# Reading a Nanobody Interface on a Prolyl Isomerase

A loop proline, flanked by aromatic and aliphatic side chains, marks this site on the target, a peptidyl-prolyl cis-trans isomerase from Enterobacteriaceae. The binder is a nanobody of 121 residues. All structures and outcomes here come from a prediction model, and real binding may differ.

Target: MSNSPPSDGKRYQEEFAKQKGVILSQGAYSRIDSLGEGKINDDDIVTVTIKEMLTDGTVINDMAAEDKVLAQKLKTYPPIFLAAIRRLENHGTVTIVIPAERAYGAEGRPPKIPPGATMVYSVSIIDAVAATPSA

Starting binder: QVQLQESGGGLVQPGGSLRLSCAASGRISDNSILSWFRQAPGKEREFVAVAIVILGLKFYADSVQGRFTVSRDDAKNTVYLQMNSLKPEDTAVYYCAITRTSDNGRGAEYWGQGTQVTVSS

Predicted starting complex, target first:
């Protein structure tokens, strides 16, 4: 019974950072899980779903399970997410690991998100389409 | 269709505080992303803060982390930026932006006109 649980957010982050293809950008690490196919551009409307988890796999939010999406121009996504999503082509999936300092911090968000939690996000592009020209 | 109007800017001493407001003319829906950006003279517009409504998650630029807080009041359709421990380098025009999935499944982007914040001794 002496095995430590794998709950150490810094350890998870360090192990994630060592994986092939992981890059650090905007203070967060990202790994392409599936590249997708079809170049996406900053002015395209990119529809995504996001799954938010703790490092032990506990699911905090799962947009796909609730049939919810975000759909907006690629370039308008928040910088941490934008940096990761730009790595994909259409229909791709990327995992993002965000240190507590950039997510919920030392306070967390009780009861579901403990203090100091490293957060894990899985972002999937559902579709990317060229924006309709304005006027 | 949504109009955004920022307010609350002004002149403040270093170390001071200001709260910016961004009043929206329409409902802020769950699929909205609520952002603040700023632009200092001679510099490109830069990200300050964001709230992803559907996740309840907020992110901040490194330069403001721990000093600024984004929030909203759904009843008033208003987004706030609380700015504490202000520094001269925070001097800029601050812009509110709201993006959301429209009824036809396409994103919509709305921007305010900006409010000036000047931090000077």
């Amino acid at each position: 019974m002496s095995n430590s649980p794998p709950s150490d957010g810094k350890r998870y982050q360090e192990e994630f950072a060592k994986q092939k293809g992981v890059i650090l950008s905007q203070g967060a690490y990202s790994r392409i899980d599936s590249l997708g196919e079809g170049k996406i551009n900053d002015d395209d409307i990119v529809t995504v779903t996001i799954k938010e988890m703790l490092t032990d796999g506990t699911v905090i939010n799962d947009m796909a399970a609730e049939d919810k999406v975000l759909a907006q121009k690629l370039k308008t996504y928040p910088p941490i997410f934008l940096a990761a999503i730009r790595r994909l082509e259409n229909h791709g999936t990327v995992t993002i690991v965000i240190p507590a300092e950039r997510a919920y911090g030392a306070e967390g968000r009780p009861p579901k998100i403990p203090p100091g939690a490293t957060m894990v996000y899985s972002v999937s592009i559902i579709d990317a389409v060229a924006a309709t020209p304005s006027a | 269709q949504v109009q955004l109007q920022e307010s609350g800017g002004g002149l403040v001493q270093p170390g001071g505080s200001l709260r910016l407001s961004c009043a929206a003319s329409g409902r802020i829906s769950d699929n909205s992303i609520l952002s603040w950006f700023r632009q200092a003279p001679g510099k490109e517009r830069e990200f300050v803060a964001v709230a992803i409504v559907i996740l309840g998650l907020k992110f901040y630029a490194d330069s403001v982390q721990g000093r600024f807080t984004v929030s909203r009041d759904d009843a008033k359709n208003t987004v706030y930026l609380q700015m504490n421990s202000l520094k001269p380098e925070d001097t800029a025009v601050y812009y509110c932006a709201i993006t959301r999935t429209s009824d036809n499944g396409r994103g919509a982007e709305y921007w305010g006109q900006g409010t000036q914040v000047t931090v000077s001794s």

Numbering runs sequentially along each chain, without an antibody scheme.

## CDR2 and the neighboring loops

Binder L55 rests against target I50 and N61, while binder R106 grazes target A71 and its surroundings. Is L55V/R106L worth making?

Prediction: Probably not; binding is expected to fall. V55 keeps target I50, loses N61 and moves its backbone hydrogen bond from target R109 to Y104. Valine may be too short, though R106L could share the blame.

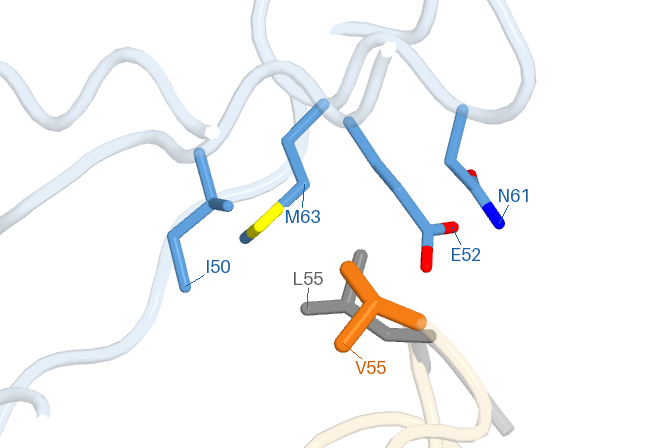
L55V beside target I50 and N61, with the old side chain gray, the new one orange and target residues blue. Dashes in these pictures mark polar contacts in a single prediction; the description keeps to bonds found in a majority of the models.

Binder N31 brushes target V69 and L70, and binder E109 brushes target T76. Does N31H/E109R affect binding?

Prediction: It seems to; modelled binding weakens sharply. H31 meets target K68 and the new arginine bonds to the target T76 backbone, but binder I33 and Y60 lose contacts with target Y77 and R102. The new contacts may pull the binder out of position.

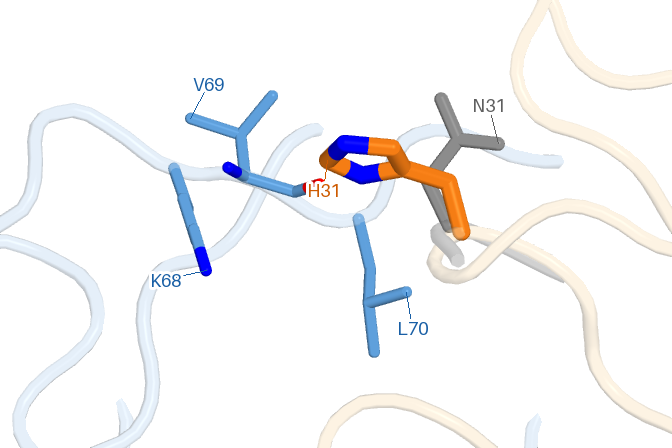
N31H near target K68, V69 and L70.

Near binder L55, its neighbor L57 lies against target Y104 and Y121. Will the target be held less tightly after L55S/L57Y?

Prediction: Yes, far less tightly in the model. The binder cannot be placed reliably, so there are no new contacts to read. Losing two nonpolar leucines is a plausible cause.

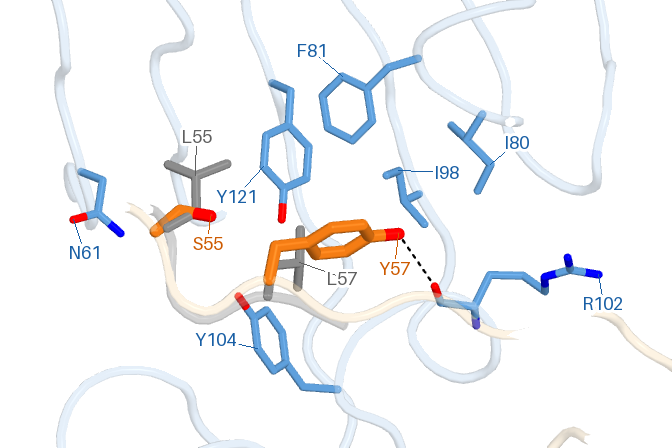
L55S/L57Y with target N61, Y104 and Y121.

L55N/E109P replaces the binder's leucine on target I50 and its glutamate near target T76. Is this variant a worse binder than the best design so far?

Prediction: Yes, it is computed to be much worse. Again no dependable arrangement emerges. Asparagine may be too polar beside I50, and proline may distort CDR3.

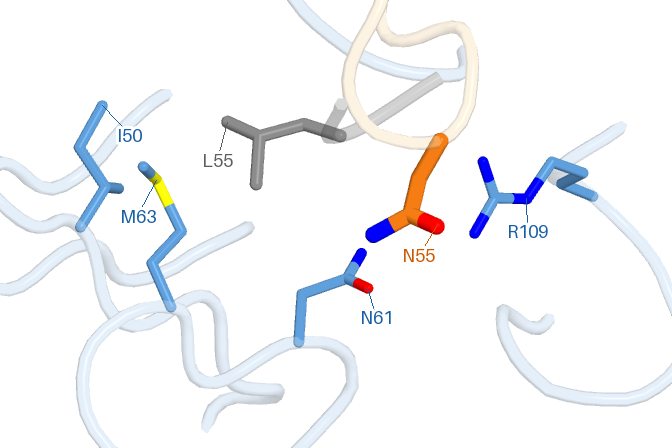
L55N, laid onto the earlier design's pose, near target I50, N61 and M63.

Binder I52 touches target P78, that loop proline, and F81. Is I52W/L55S, which also replaces the leucine on target I50, worth a try?

Prediction: Probably not; affinity is predicted to drop. W52 reaches target I50 and F81 but leaves P78, and S55 makes only backbone hydrogen bonds. Every replacement of binder L55 has fared worse, suggesting that leucine's size and oiliness matter, although none was made alone.

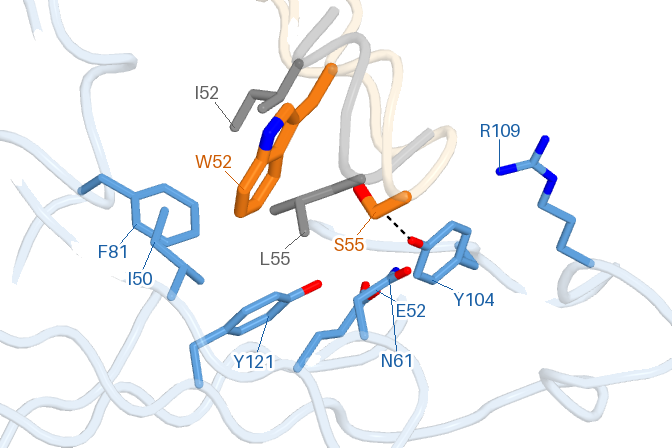
I52W/L55S among target I50, F81 and Y104.

## Around target Q72 and K73

Binder T99 touches and hydrogen-bonds to target Q72, while binder S102 has no lasting partner. Does T99F/S102D make a difference?

Prediction: It seems to; predicted binding improves, and both changes carry forward. F99 spans target Q72 and T76, and binder E109 gains a salt bridge to target K73, though binder G107 loses its backbone bond to target A71. The ring's broader surface may explain the gain, but an indirect effect of D102 remains possible.

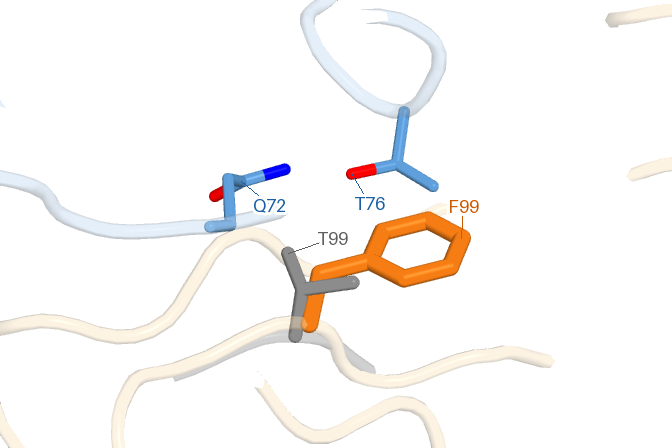
T99F beside target Q72 and T76.

Binder K58 skims target R102 and A103, and binder E109 now pairs with target K73. Will K58E/E109Q loosen the grip?

Prediction: Yes, it is expected to loosen greatly. E58 finds no stable partner, Q109 only grazes target T76, and binder F99 slips off that threonine. Removing the charge pair probably contributes, with little gained to offset it.

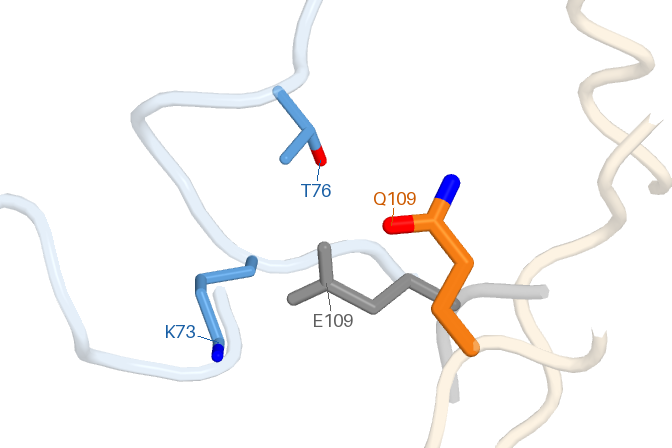
E109Q near target K73 and T76.

Binder V50 sits on target P78, and binder F99 covers target Q72 and T76. Does V50L/F99Q bind worse than the best design so far?

Prediction: Yes, it is modelled as worse. L50 keeps P78, but Q99 packs only against T76. The K73 salt bridge disappears, as does binder F47's contact with target P79. A flexible amide may be a poor substitute for a flat ring.

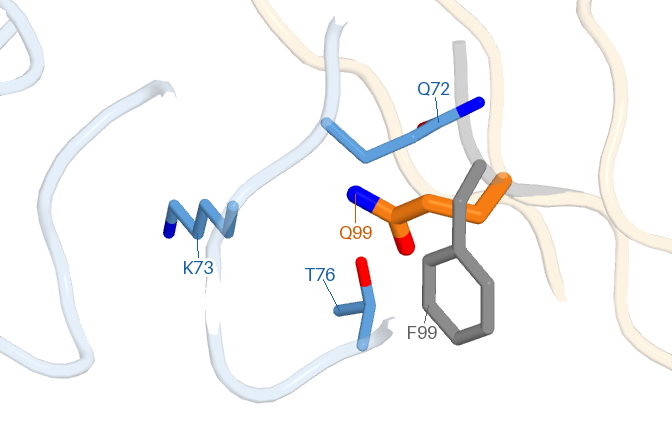
F99Q with target Q72, K73 and T76.

What about F99L/E109V, replacing the binder's ring on target Q72 and T76 and its partner for K73? Is that worthwhile?

Prediction: Probably not; a steep fall in binding is predicted. L99 still touches both residues, while V109 makes no lasting contact. The lost salt bridge and smaller side chain at 99 may both count.

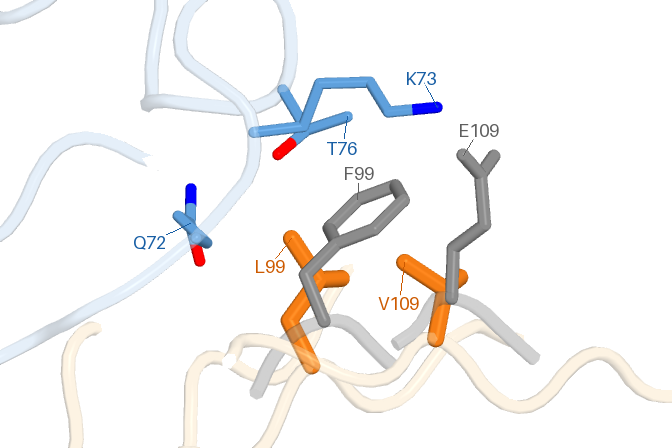
F99L/E109V beside target Q72, K73 and T76.

Binder I54 leans on target M63 and K68. Does I54L/F99L, which also replaces the ring over target Q72 and T76, alter binding?

Prediction: Apparently so; computed binding is much weaker. L54 keeps the same partners, and L99 holds Q72 but loses T76. So small a shift hardly explains the drop, though every variant giving up binder F99 has suffered.

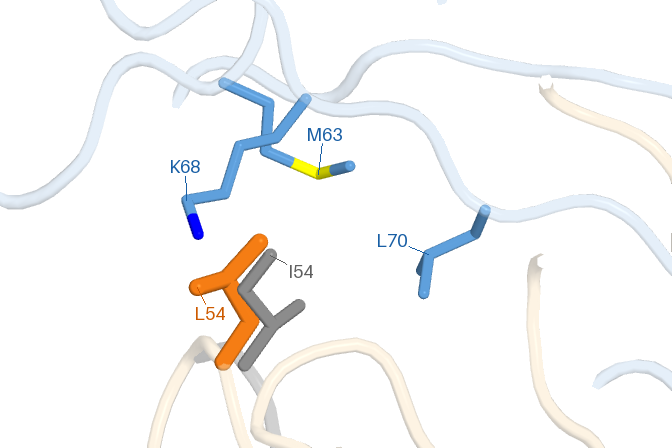
I54L near target M63, K68 and L70.

## CDR3 and target I45

Binder G107 lightly touches target I45, and binder A108 has no regular contact. Will G107R/A108V leave the target less tightly bound?

Prediction: Yes, a far weaker hold is expected. R107 packs against target I45 and Q72 but brings positive charge near K73, while V108 finds no partner. The K73 salt bridge and binder F99's contact with target T76 vanish. Charge repulsion is a likely contributor.

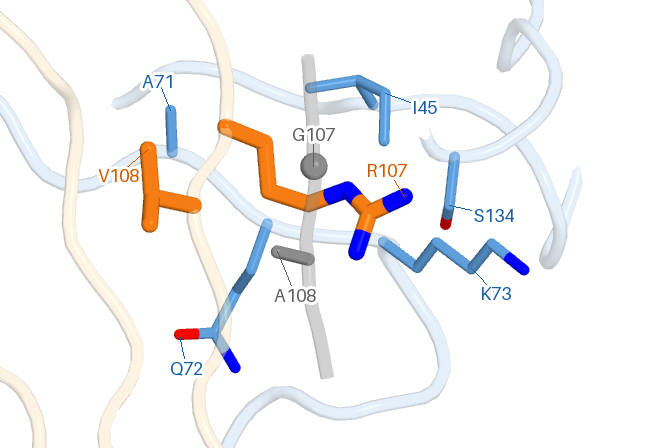
G107R/A108V with target I45, Q72 and K73.

G107Y/E109T replaces that same glycine by target I45, along with the glutamate paired to target K73. Is it worse than the best design so far?

Prediction: No, it is predicted to bind better, and both changes are kept. Y107 lies against target I45 and K73, and its backbone bonds to those of target T132 and S134. Binder N31 and F99 gain backbone hydrogen bonds with target Q72. T109 has no steady contact, so the uncharged ring and new bonds appear to outweigh the lost salt bridge.

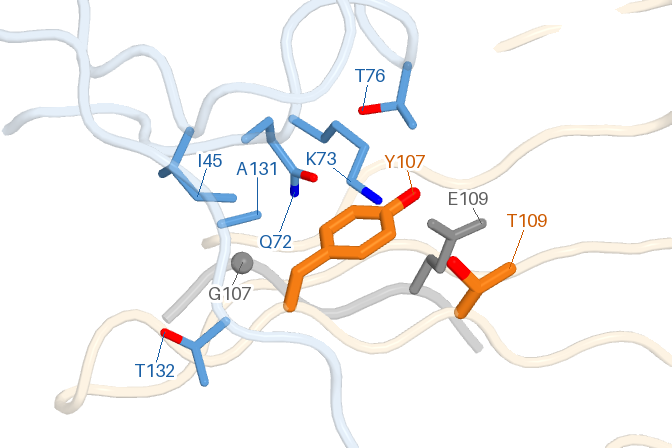
G107Y/E109T among target I45, K73 and T132.

## CDR1 and the surface around target P78

Binder N31 now has its backbone bond with target Q72, and binder F59 nestles among target P78, I80, F81 and I98. Is N31I/F59Y a worthwhile move?

Prediction: Probably not; binding is expected to fall a long way. I31 loses touch with the target, and Y59 contacts only target I80 and R102. Binder Y60 and F99 also lose backbone bonds. The added hydroxyl may suit this nonpolar patch poorly, though N31I could matter too.

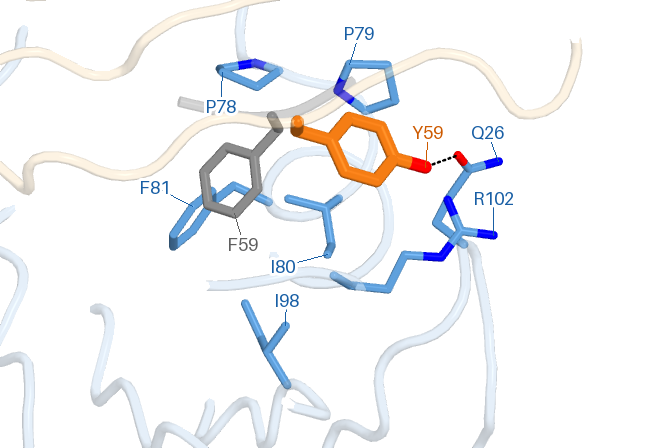
F59Y with target P78, I80, F81, I98 and R102.

Binder I33 contacts target Q72 and Y77, while binder T109 is unpartnered. Does I33L/T109E affect how the target is bound?

Prediction: It seems to; modelled binding strengthens, and this becomes the best design so far. L33 touches target L70, Q72 and T76. Restored E109 pairs with target K73 again, although binder D62 loses its salt bridge to target R102. Leucine's shape, the recovered charge pair or both may be responsible.

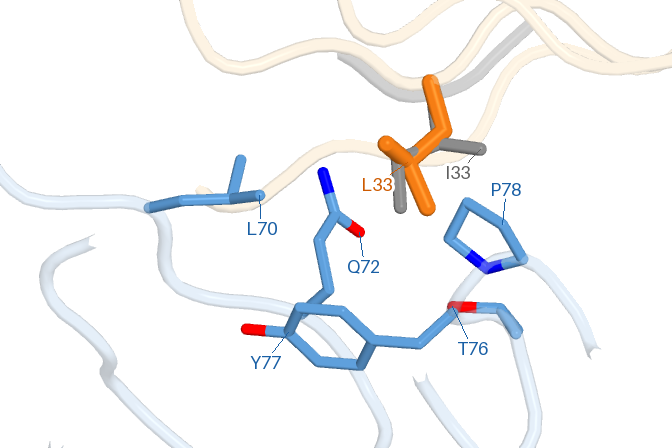
I33L beside target L70, Q72, T76 and Y77.

Binder L33 now covers target L70, Q72 and T76, and binder R106 rests on target S134. Is L33Y/R106E a poorer binder than the best design so far?

Prediction: Yes, it is computed to be far poorer. Y33 trades target T76 for Y77 and P78, E106 leaves S134, and binder N31 and F99 lose their bonds to target Q72. Despite contacts gained elsewhere, the bulky ring may displace the neighboring loops.

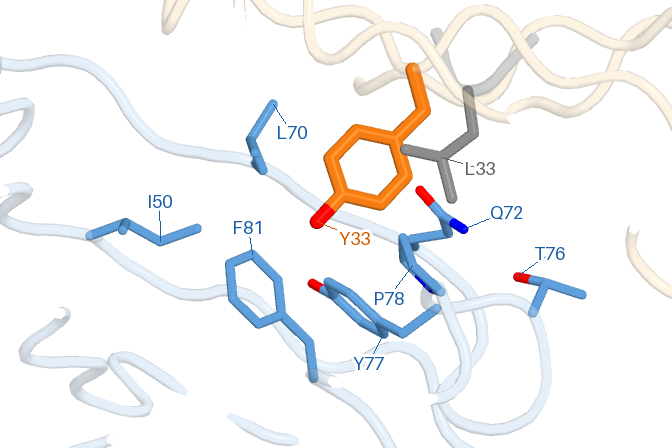
L33Y among target L70, Q72, Y77 and P78.

## The whole interface

The best design overall carries I33L/T99F/S102D/G107Y. It is predicted to bind far better than the starting nanobody, with a confidently modelled interface.

Final binder: QVQLQESGGGLVQPGGSLRLSCAASGRISDNSLLSWFRQAPGKEREFVAVAIVILGLKFYADSVQGRFTVSRDDAKNTVYLQMNSLKPEDTAVYYCAIFRTDDNGRYAEYWGQGTQVTVSS

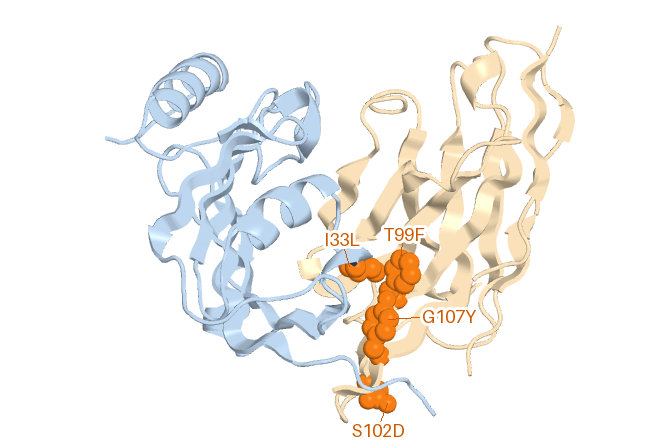
The final complex, with the target pale blue, the binder pale orange and side chains that differ from the start as orange spheres.

What does this target want? The predictions favor a nonpolar CDR2: binder V50, I52 and F59 around target P78, I54 and L55 by target M63, and L57 on target Y121. They favor binder leucine at 33 and phenylalanine at 99 by target Q72 and T76, tyrosine at 107 against target I45, and glutamate at 109 facing target K73, though that salt bridge is not indispensable. Hydrogen bonds from binder N31, Y60, Q65 and T101 complete the interface.

They disfavor smaller or polar residues at binder 55, tyrosine at 33 or 59, losing the ring at 99, and positive charge near target K73. Because every change came paired with another, each of these preferences remains an inference.